# Substitutions in an antibody Fv against a helix-turn-helix protein

The starting design is an antibody Fv that sits against a helix-turn-helix domain-containing protein from Enterobacteriaceae, mainly through CDR-H3, CDR-L1 and CDR-L2. Every structure and outcome here is a model's prediction, and none has been tested in the laboratory.

Target: MAASPDIIKNNLEAIWELPENERSQISVFKFILSRSSISRSSLNKVLKDLNDGGYINIHRGKLLNIKNLPLKY

Starting design: VH: EVQLVESGGGLVQPGRSLRLSCAASGFTFDKYSMHWVRQAPGKGLEWVSGISYDESEKGYADSVKGRFTISRDNAKNSLYLQMNSLRAEDTALYYCAKAKISYSFGPYAFGVWGQGTMVTVSS VL: DIQMTQSPSSVSASVGDRVTITCRATQGIKYNVAWYQQKPGKAPKLLIYAADVLLSGVPSRFSGSGSGTDFTLTISSLQPEDFATYYCQQYVSETLTFGGGTKVEIK

Predicted starting complex, target first:
């Protein structure tokens, strides 16, 4: 319920749609934890897997790039 | 340019009904939750109701539960508030508001507001 | 429902003053706080969301801070256009509430 792949995907896309000067202020980790009931460890694992797989690029906690996110994770 | 334009306000007697409309433009309407916020003359802001981008979730303040119904028509980029059994304390300027973040299933910060439509409930 | 206690209810200040407005939530709300400015006869304008993210176009003299239950809006050097009423708002889950407002007036 709380930590569905769609929730994480939707939040990443929502961050990406924001202006760059707002995105630069947003910690992806903090943003998603505030908006969902996903555990810290589960979120870390999903974000790491997406980053290692090249689907996102996170630098200093900020979302720098997003590509075609997988439908399932 | 993102715009929200409310209409349907007016002067009505207690117990009567009104239907408010909000016409939206300049953004992908069916990506965002939409909300009604009211402000009684000289008073603060009060959230009234909200509806998710896909209509799957609706919320109401306790003060209006059972009397007001929020709805949206995503094909017409329109938000509605059906207000039944109106009371004097419902007198306020009613704003249409758009959530800042897309794909929100609940309320979020309101990035864009309309100009409001005035509802006056008086004998 | 989560109540937001906003203080002070008003502040009288001069141009150049630092103004601090606080909101306290009745329970933890993480970072789910927004701040709005409202001038007479106008709709509210979003300044800050997620407790500390400054909206595009909002001057950098505005800043937000806090987490959990205690949140602060700071105007580092008050300008003539900043005299207005300010509201905090929590948006945890499907129910939200506003603080009572803080009117910032010319001294």

Antibody residues carry H: or L: for the heavy or light chain, and target residues have no prefix. Numbering is sequential along each chain.

In CDR-H3, H:Lys100 forms a salt bridge with Glu22 and H:Ser102 hydrogen-bonds to Glu17. H:Ile101 lies against Leu18 and Phe31, H:Tyr103 against Asn10, and H:Tyr108 against Arg35.

In CDR-L1, L:Lys30 and L:Asn32 hydrogen-bond to the target backbone from Leu33 to Ser36, while L:Tyr31 rests on Lys30. In CDR-L2, L:Asp52 pairs with Lys30, L:Val53 and L:Leu54 meet Gln25, and L:Ser56 bonds to Asn21 and Glu22. Framework residue L:Tyr49 also bonds to Glu22.

Each design is built on and compared with the parent sequence, meaning the best so far.

## H:F105G and L:Y31V

Problem: Are H:F105G and L:Y31V together expected to be affinity-enhancing or affinity-reducing?

Solution: Expected to be neither, so the parent sequence stays. H:Phe105 only grazes Asn10, and glycine makes no lasting contact. Valine at L:31 merely brushes Lys30 and Ser34, giving up the tyrosine's packing, and L:Lys30 loses its bond to the Ser36 backbone. Neither aromatic ring seems essential.

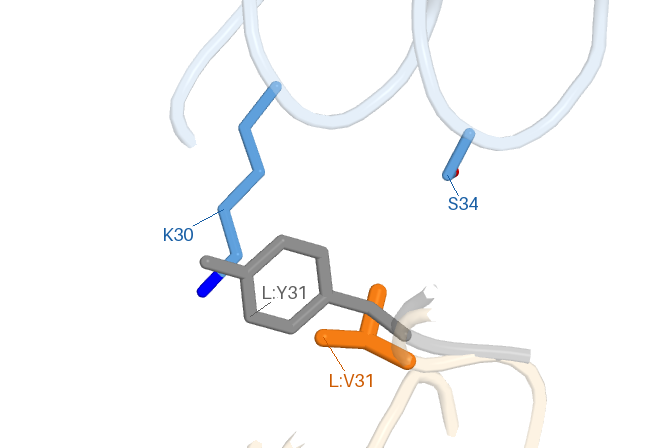
L:Y31V is shown near Lys30 and Ser34, with the old side chain in gray, the new one in orange and target residues in blue. The close-ups each come from a single predicted structure, whose polar contacts are dashed; the text counts only contacts that most of the models share.

## H:K100S, H:S102D, H:F105M and H:Y108R

Problem: What is the verdict on H:K100S, H:S102D, H:F105M and H:Y108R: tighter, looser or the same binding?

Solution: Far looser, by prediction, and the design is dropped. It cannot be placed reliably on the target, so its contacts are unknown. Judging from the parent sequence, serine forfeits the Glu22 salt bridge, aspartate faces acidic Glu17, and arginine faces basic Arg35. Like-charge repulsion is plausible, but no single substitution can be blamed.

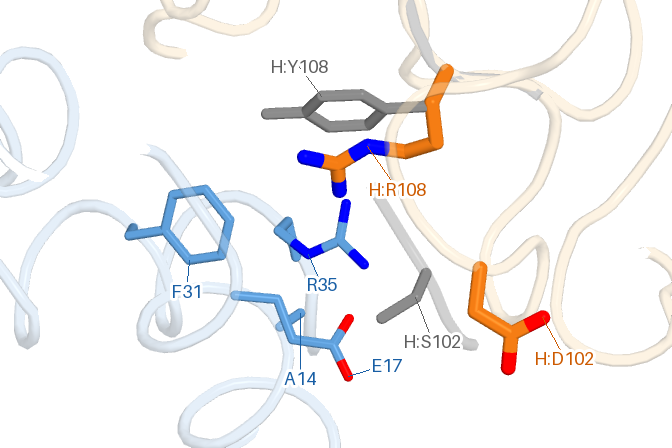
H:S102D and H:Y108R are overlaid on the parent sequence's pose, near Ala14, Glu17, Phe31 and Arg35.

## L:K30V and L:L55Q

Problem: Do L:K30V and L:L55Q strengthen or weaken the complex with the target?

Solution: They are predicted to weaken it and are not kept. L:Lys30 donates hydrogen bonds to the backbone of Leu33 and Ser36, whereas valine can only lean on Ser34. A new bond from L:Asn32 to Ser34 apparently does not compensate. Leucine and glutamine at L:55 both hardly reach Glu22, making the missing lysine the likelier cause.

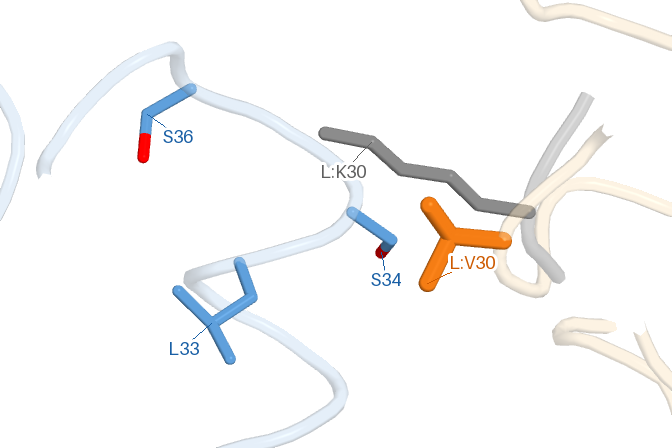
L:K30V is shown with Leu33, Ser34 and Ser36.

## H:I101D and H:Y108A

Problem: Is the pair H:I101D and H:Y108A expected to raise or lower affinity?

Solution: Expected to lower it, leaving the parent sequence in place. Aspartate at H:101 keeps Phe31 but loses Leu18, and it puts a charge on a nonpolar patch, where shedding water is probably costly. Alanine at H:108 loses the tyrosine's contact with Arg35. New backbone bonds reach Arg35 and Lys30, but L:Lys30 lets go of Ser34 and Ser36.

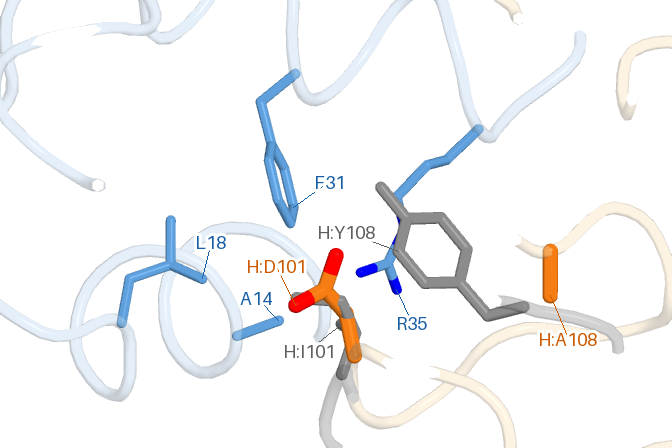
H:I101D and H:Y108A are shown with Ala14, Leu18, Phe31 and Arg35.

## H:Y108I and L:L54D

Problem: With H:Y108I and L:L54D, is binding tighter, looser or the same?

Solution: Looser in the model, so neither is retained. Isoleucine at H:108 does not hold Arg35 as the flat tyrosine ring does, and L:Lys30 loses its Ser36 bond. L:54 binds Gln25 through its backbone, which aspartate preserves. The contacts point toward the loss of tyrosine, although a cost from the added charge cannot be excluded.

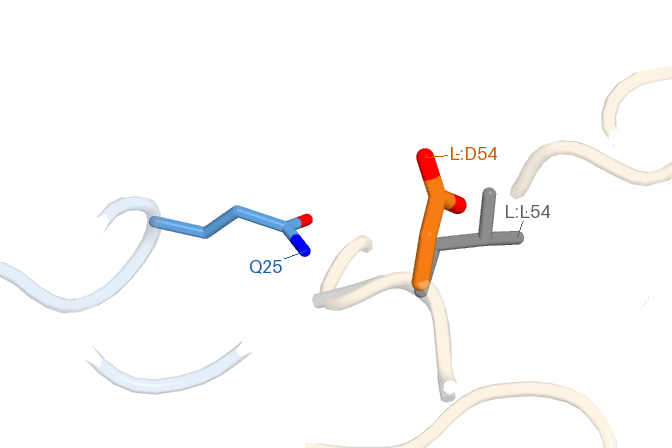
L:L54D is shown beside Gln25.

## H:S102I and H:S104N

Problem: Is the complex stronger or weaker with H:S102I and H:S104N?

Solution: Predicted to be stronger, and this design becomes the parent sequence. Isoleucine at H:102 trades the serine's hydrogen bond to Glu17 for packing across Glu13, Ala14 and Glu17. Alanine and the carbon stems of glutamates can offer a nonpolar surface, which may explain the gain. H:104 only skims Arg35 before and after, though its share is not isolated. H:Ile101 leaves Leu18 and now lies against Ala14 and Phe31.

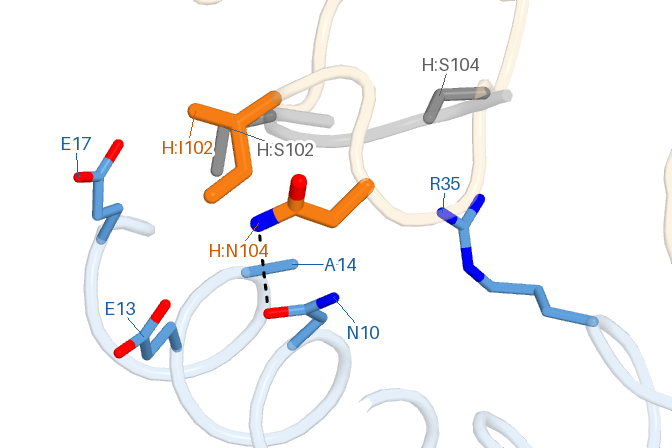
H:S102I and H:S104N are shown with Asn10, Glu13, Ala14, Glu17 and Arg35.

## H:K31R and H:I101D

Problem: Should H:K31R and H:I101D be expected to enhance or reduce affinity?

Solution: Expected to reduce it, and the pair is discarded. In CDR-H1, arginine forms salt bridges with Glu13 and Glu17 where lysine has no stable contact. However, aspartate at H:101 loses Ala14, H:Ile102 leaves Glu17, and L:Lys30 loses Leu33 and Ser34. The backbone bonds to Arg35 and Lys30 seen with the earlier H:I101D design return. That shared pattern suggests the aspartate unsettles the interface.

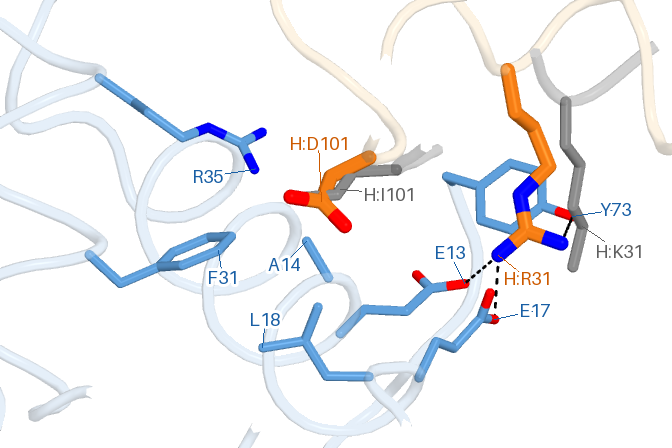
H:I101D and H:K31R are shown with Glu13, Ala14, Glu17, Leu18, Phe31, Arg35 and Tyr73.

## H:I102R and L:Y31H

Problem: What is the verdict on H:I102R and L:Y31H: tighter, looser or unchanged?

Solution: Computed to be looser, so the parent sequence stands. Arginine at H:102 gains a salt bridge with Glu17 but abandons Glu13 and Ala14. Histidine at L:31 rests on Lys30 as tyrosine does. Even with new packing from H:Ile101 to Leu18 and L:Ser56 to Pro19, an exposed charge pair seems worth less than isoleucine's broader coverage.

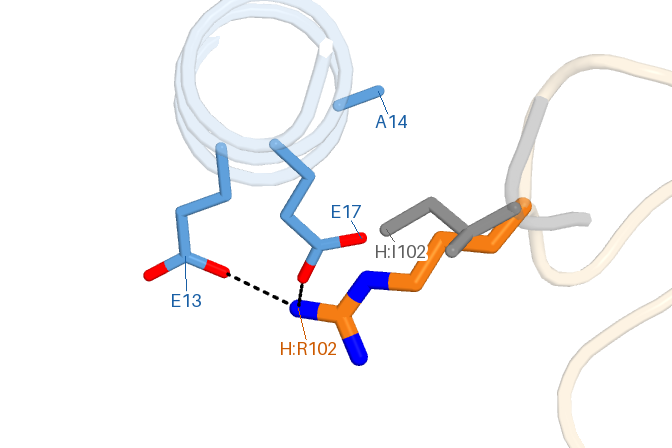
H:I102R is shown with Glu13, Ala14 and Glu17.

## H:K31R and L:D52E

Problem: Do H:K31R and L:D52E strengthen or weaken the complex?

Solution: They are predicted to do neither and are not carried forward. Arginine at H:31 adds a salt bridge with Glu17, and glutamate at L:52 keeps the aspartate's salt bridge with Lys30. Either acid appears to serve. Since H:K31R is tolerated here, H:I101D looks more responsible for their earlier joint loss.

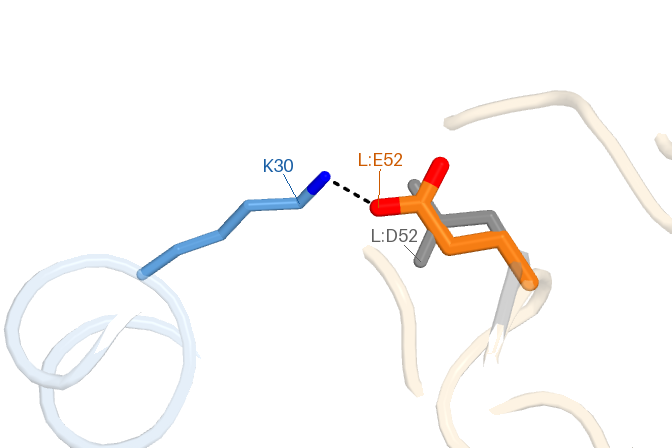
L:D52E is shown beside Lys30.

## L:Y31N and L:L55K

Problem: Are L:Y31N and L:L55K expected to be affinity-enhancing or affinity-reducing?

Solution: Expected to be neither, and the parent sequence is unchanged. Asparagine at L:31 keeps the packing against Lys30 and adds a hydrogen bond to Ser34, perhaps only replacing a bond to water. Lysine at L:55, like leucine, scarcely contacts Glu22 and forms no salt bridge.

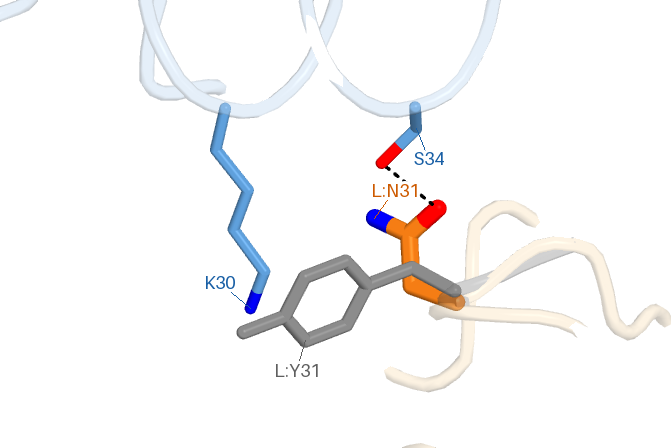
L:Y31N is shown with Lys30 and Ser34.

## H:I101V and H:P107Y

Problem: Do H:I101V and H:P107Y give tighter, looser or the same binding?

Solution: About the same in the prediction, so they are not adopted. Valine preserves isoleucine's contacts with Ala14 and Phe31, consistent with a preference for a branched nonpolar side chain. Tyrosine at H:107 bonds to Arg35 through its backbone, where proline has no steady contact. H:Lys31 and H:Tyr103 also gain polar links to Glu13. The contacts do not explain why these additions bring no benefit.

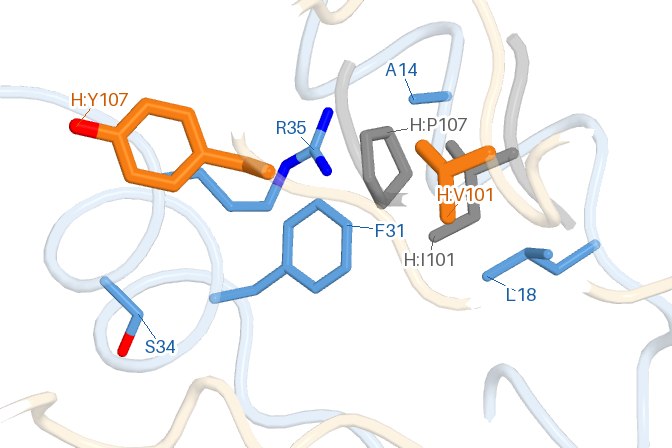
H:I101V and H:P107Y are shown with Ala14, Leu18, Phe31, Ser34 and Arg35.

## H:E57K, H:K100H, H:F105H and L:L55K

Problem: Do H:E57K, H:K100H, H:F105H and L:L55K strengthen or weaken the complex with the target?

Solution: They are predicted to strengthen it, and all four enter the parent sequence. Histidine at H:100 replaces the Glu22 salt bridge with a hydrogen bond and sets its ring against Leu18, serving both a polar and a nonpolar neighbor. H:Asn104 now bonds to Arg35, while H:Ile101 exchanges Phe31 for Arg35.

H:57 in CDR-H2 has no stable contact either way, H:105 loses its faint touch on Asn10, and L:55 stays marginal. H:K100H is the most visible explanation, but the credit belongs to the set.

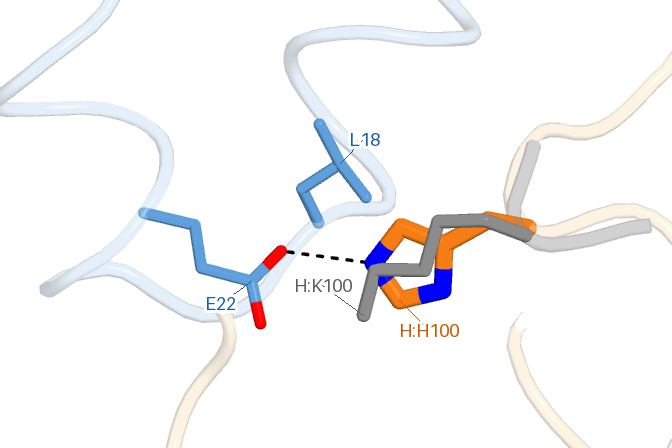
H:K100H is shown with Leu18 and Glu22.

## L:Y31F, L:N32R, L:Y49F and L:S56G

Problem: Are L:Y31F, L:N32R, L:Y49F and L:S56G expected to enhance or reduce affinity?

Solution: Expected to reduce it sharply, and the design is set aside. Phenylalanine at L:49 gains Ile26 but lacks the hydroxyl that bonds to Glu22. Glycine at L:56 keeps the backbone bond to Glu22 but loses serine's side-chain bonds to Asn21 and Glu22.

In CDR-L1, L:Arg32 retains the bond to the Ser34 backbone, while L:Phe31 loses Ser34 and L:Lys30 loses Leu33 and Ser34. H:Tyr108 also leaves Arg35. Both the missing hydroxyls near Glu22 and the disturbed loop could contribute.

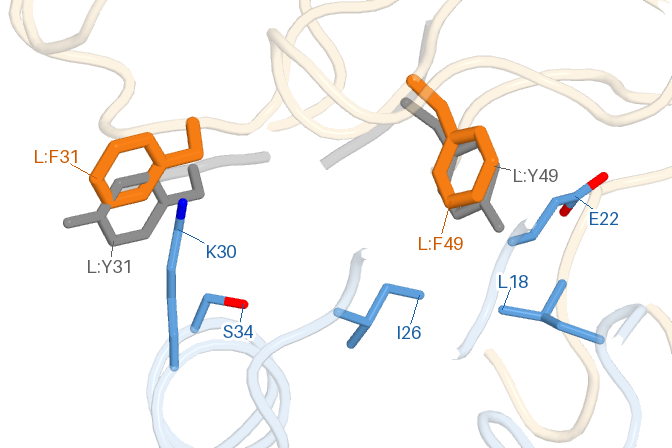
L:Y49F and L:Y31F are shown with Leu18, Glu22, Ile26, Lys30 and Ser34.

## H:N104W, H:Y108E, L:N32T and L:S56Y

Problem: What is the verdict on H:N104W, H:Y108E, L:N32T and L:S56Y: tighter, looser or the same?

Solution: Predicted to be looser, so none is kept. Tryptophan at H:104, threonine at L:32 and tyrosine at L:56 each exchange hydrogen bonding for packing, against Arg35, Ser34 and the Pro19 to Glu22 stretch respectively. Glutamate at H:108 swaps ring packing for a salt bridge with Arg35. Contacts with Glu13, Leu18 and Ser36 disappear elsewhere. These polar sites may prefer compact hydrogen-bonding groups, though the effects cannot be separated.

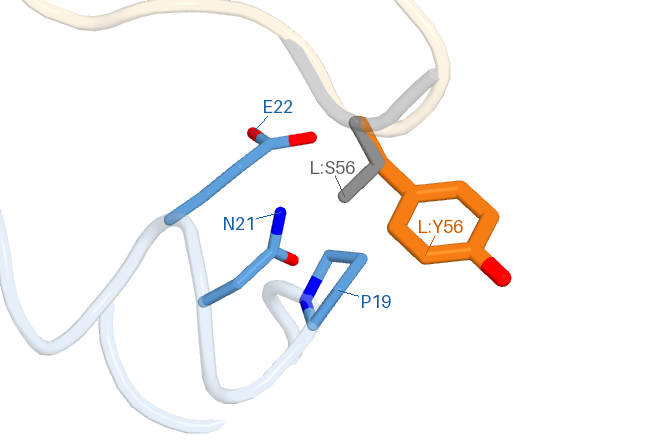
L:S56Y is shown with Pro19, Asn21 and Glu22.

## H:I101R, H:Y108W, L:Y49K and L:S56W

Problem: Is the complex strengthened or weakened by H:I101R, H:Y108W, L:Y49K and L:S56W?

Solution: Greatly weakened, by prediction, and the parent sequence stays. No dependable binding arrangement emerges, so any explanation rests on the old contacts. Arginine at H:101 would bring positive charge near Arg35, and lysine at L:49 removes the ring lying against Leu18 and Glu22. Tryptophans may crowd Arg35 at H:108, and Asn21 and Glu22 at L:56.

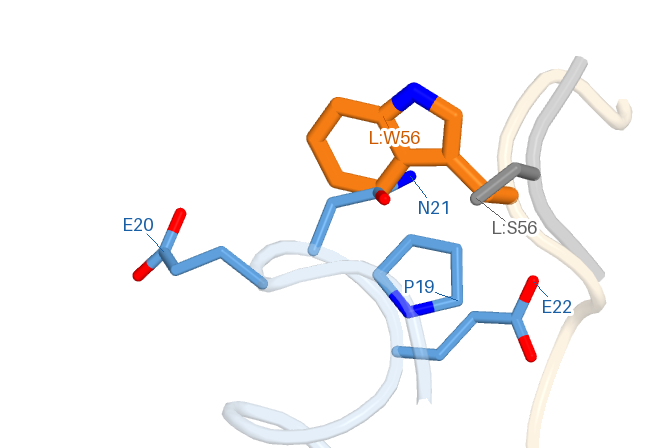
L:S56W is overlaid on the parent sequence's pose, near Pro19, Glu20, Asn21 and Glu22.

## The resulting design

The best design overall carries H:E57K, H:K100H, H:S102I, H:S104N, H:F105H and L:L55K. It is predicted to bind better than the starting design, with moderate confidence in the modelled interface.

Final design: VH: EVQLVESGGGLVQPGRSLRLSCAASGFTFDKYSMHWVRQAPGKGLEWVSGISYDESKKGYADSVKGRFTISRDNAKNSLYLQMNSLRAEDTALYYCAKAHIIYNHGPYAFGVWGQGTMVTVSS VL: DIQMTQSPSSVSASVGDRVTITCRATQGIKYNVAWYQQKPGKAPKLLIYAADVLKSGVPSRFSGSGSGTDFTLTISSLQPEDFATYYCQQYVSETLTFGGGTKVEIK

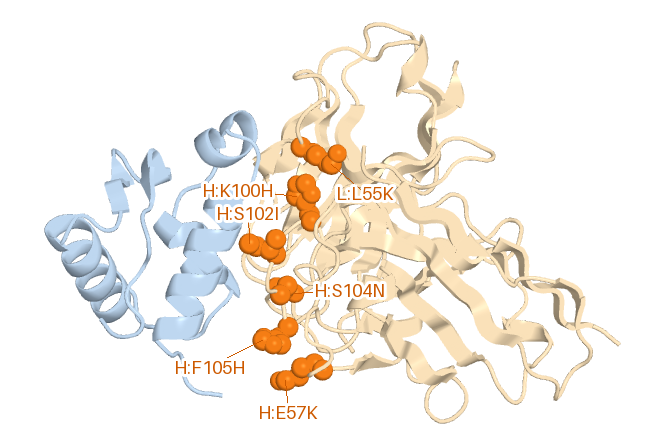
The final complex is shown with the target in pale blue, the binder in pale orange and side chains that differ from the start as orange spheres.

## What this target wants from a binder

In CDR-H3, the predictions favor branched nonpolar side chains: isoleucine or valine at H:101, and isoleucine at H:102 across Glu13, Ala14 and Glu17. The best design adds histidine at H:100 between Leu18 and Glu22, keeps H:Tyr103 on Asn10, and meets Arg35 with H:Asn104 and H:Tyr108.

On the light chain, they favor hydrogen-bond donors at L:Lys30 and L:Asn32 for the backbone around Ser34, an acid at L:52 for Lys30, and the hydroxyls of L:Tyr49 and L:Ser56 for Glu22. Positions L:31, L:55 and H:105 appear permissive.

The predictions argue against charge at H:101 or H:102, bulk at L:56 and replacing H:Tyr108, although each was tried only alongside other substitutions. They also give little reason to trade established packing for an extra salt bridge.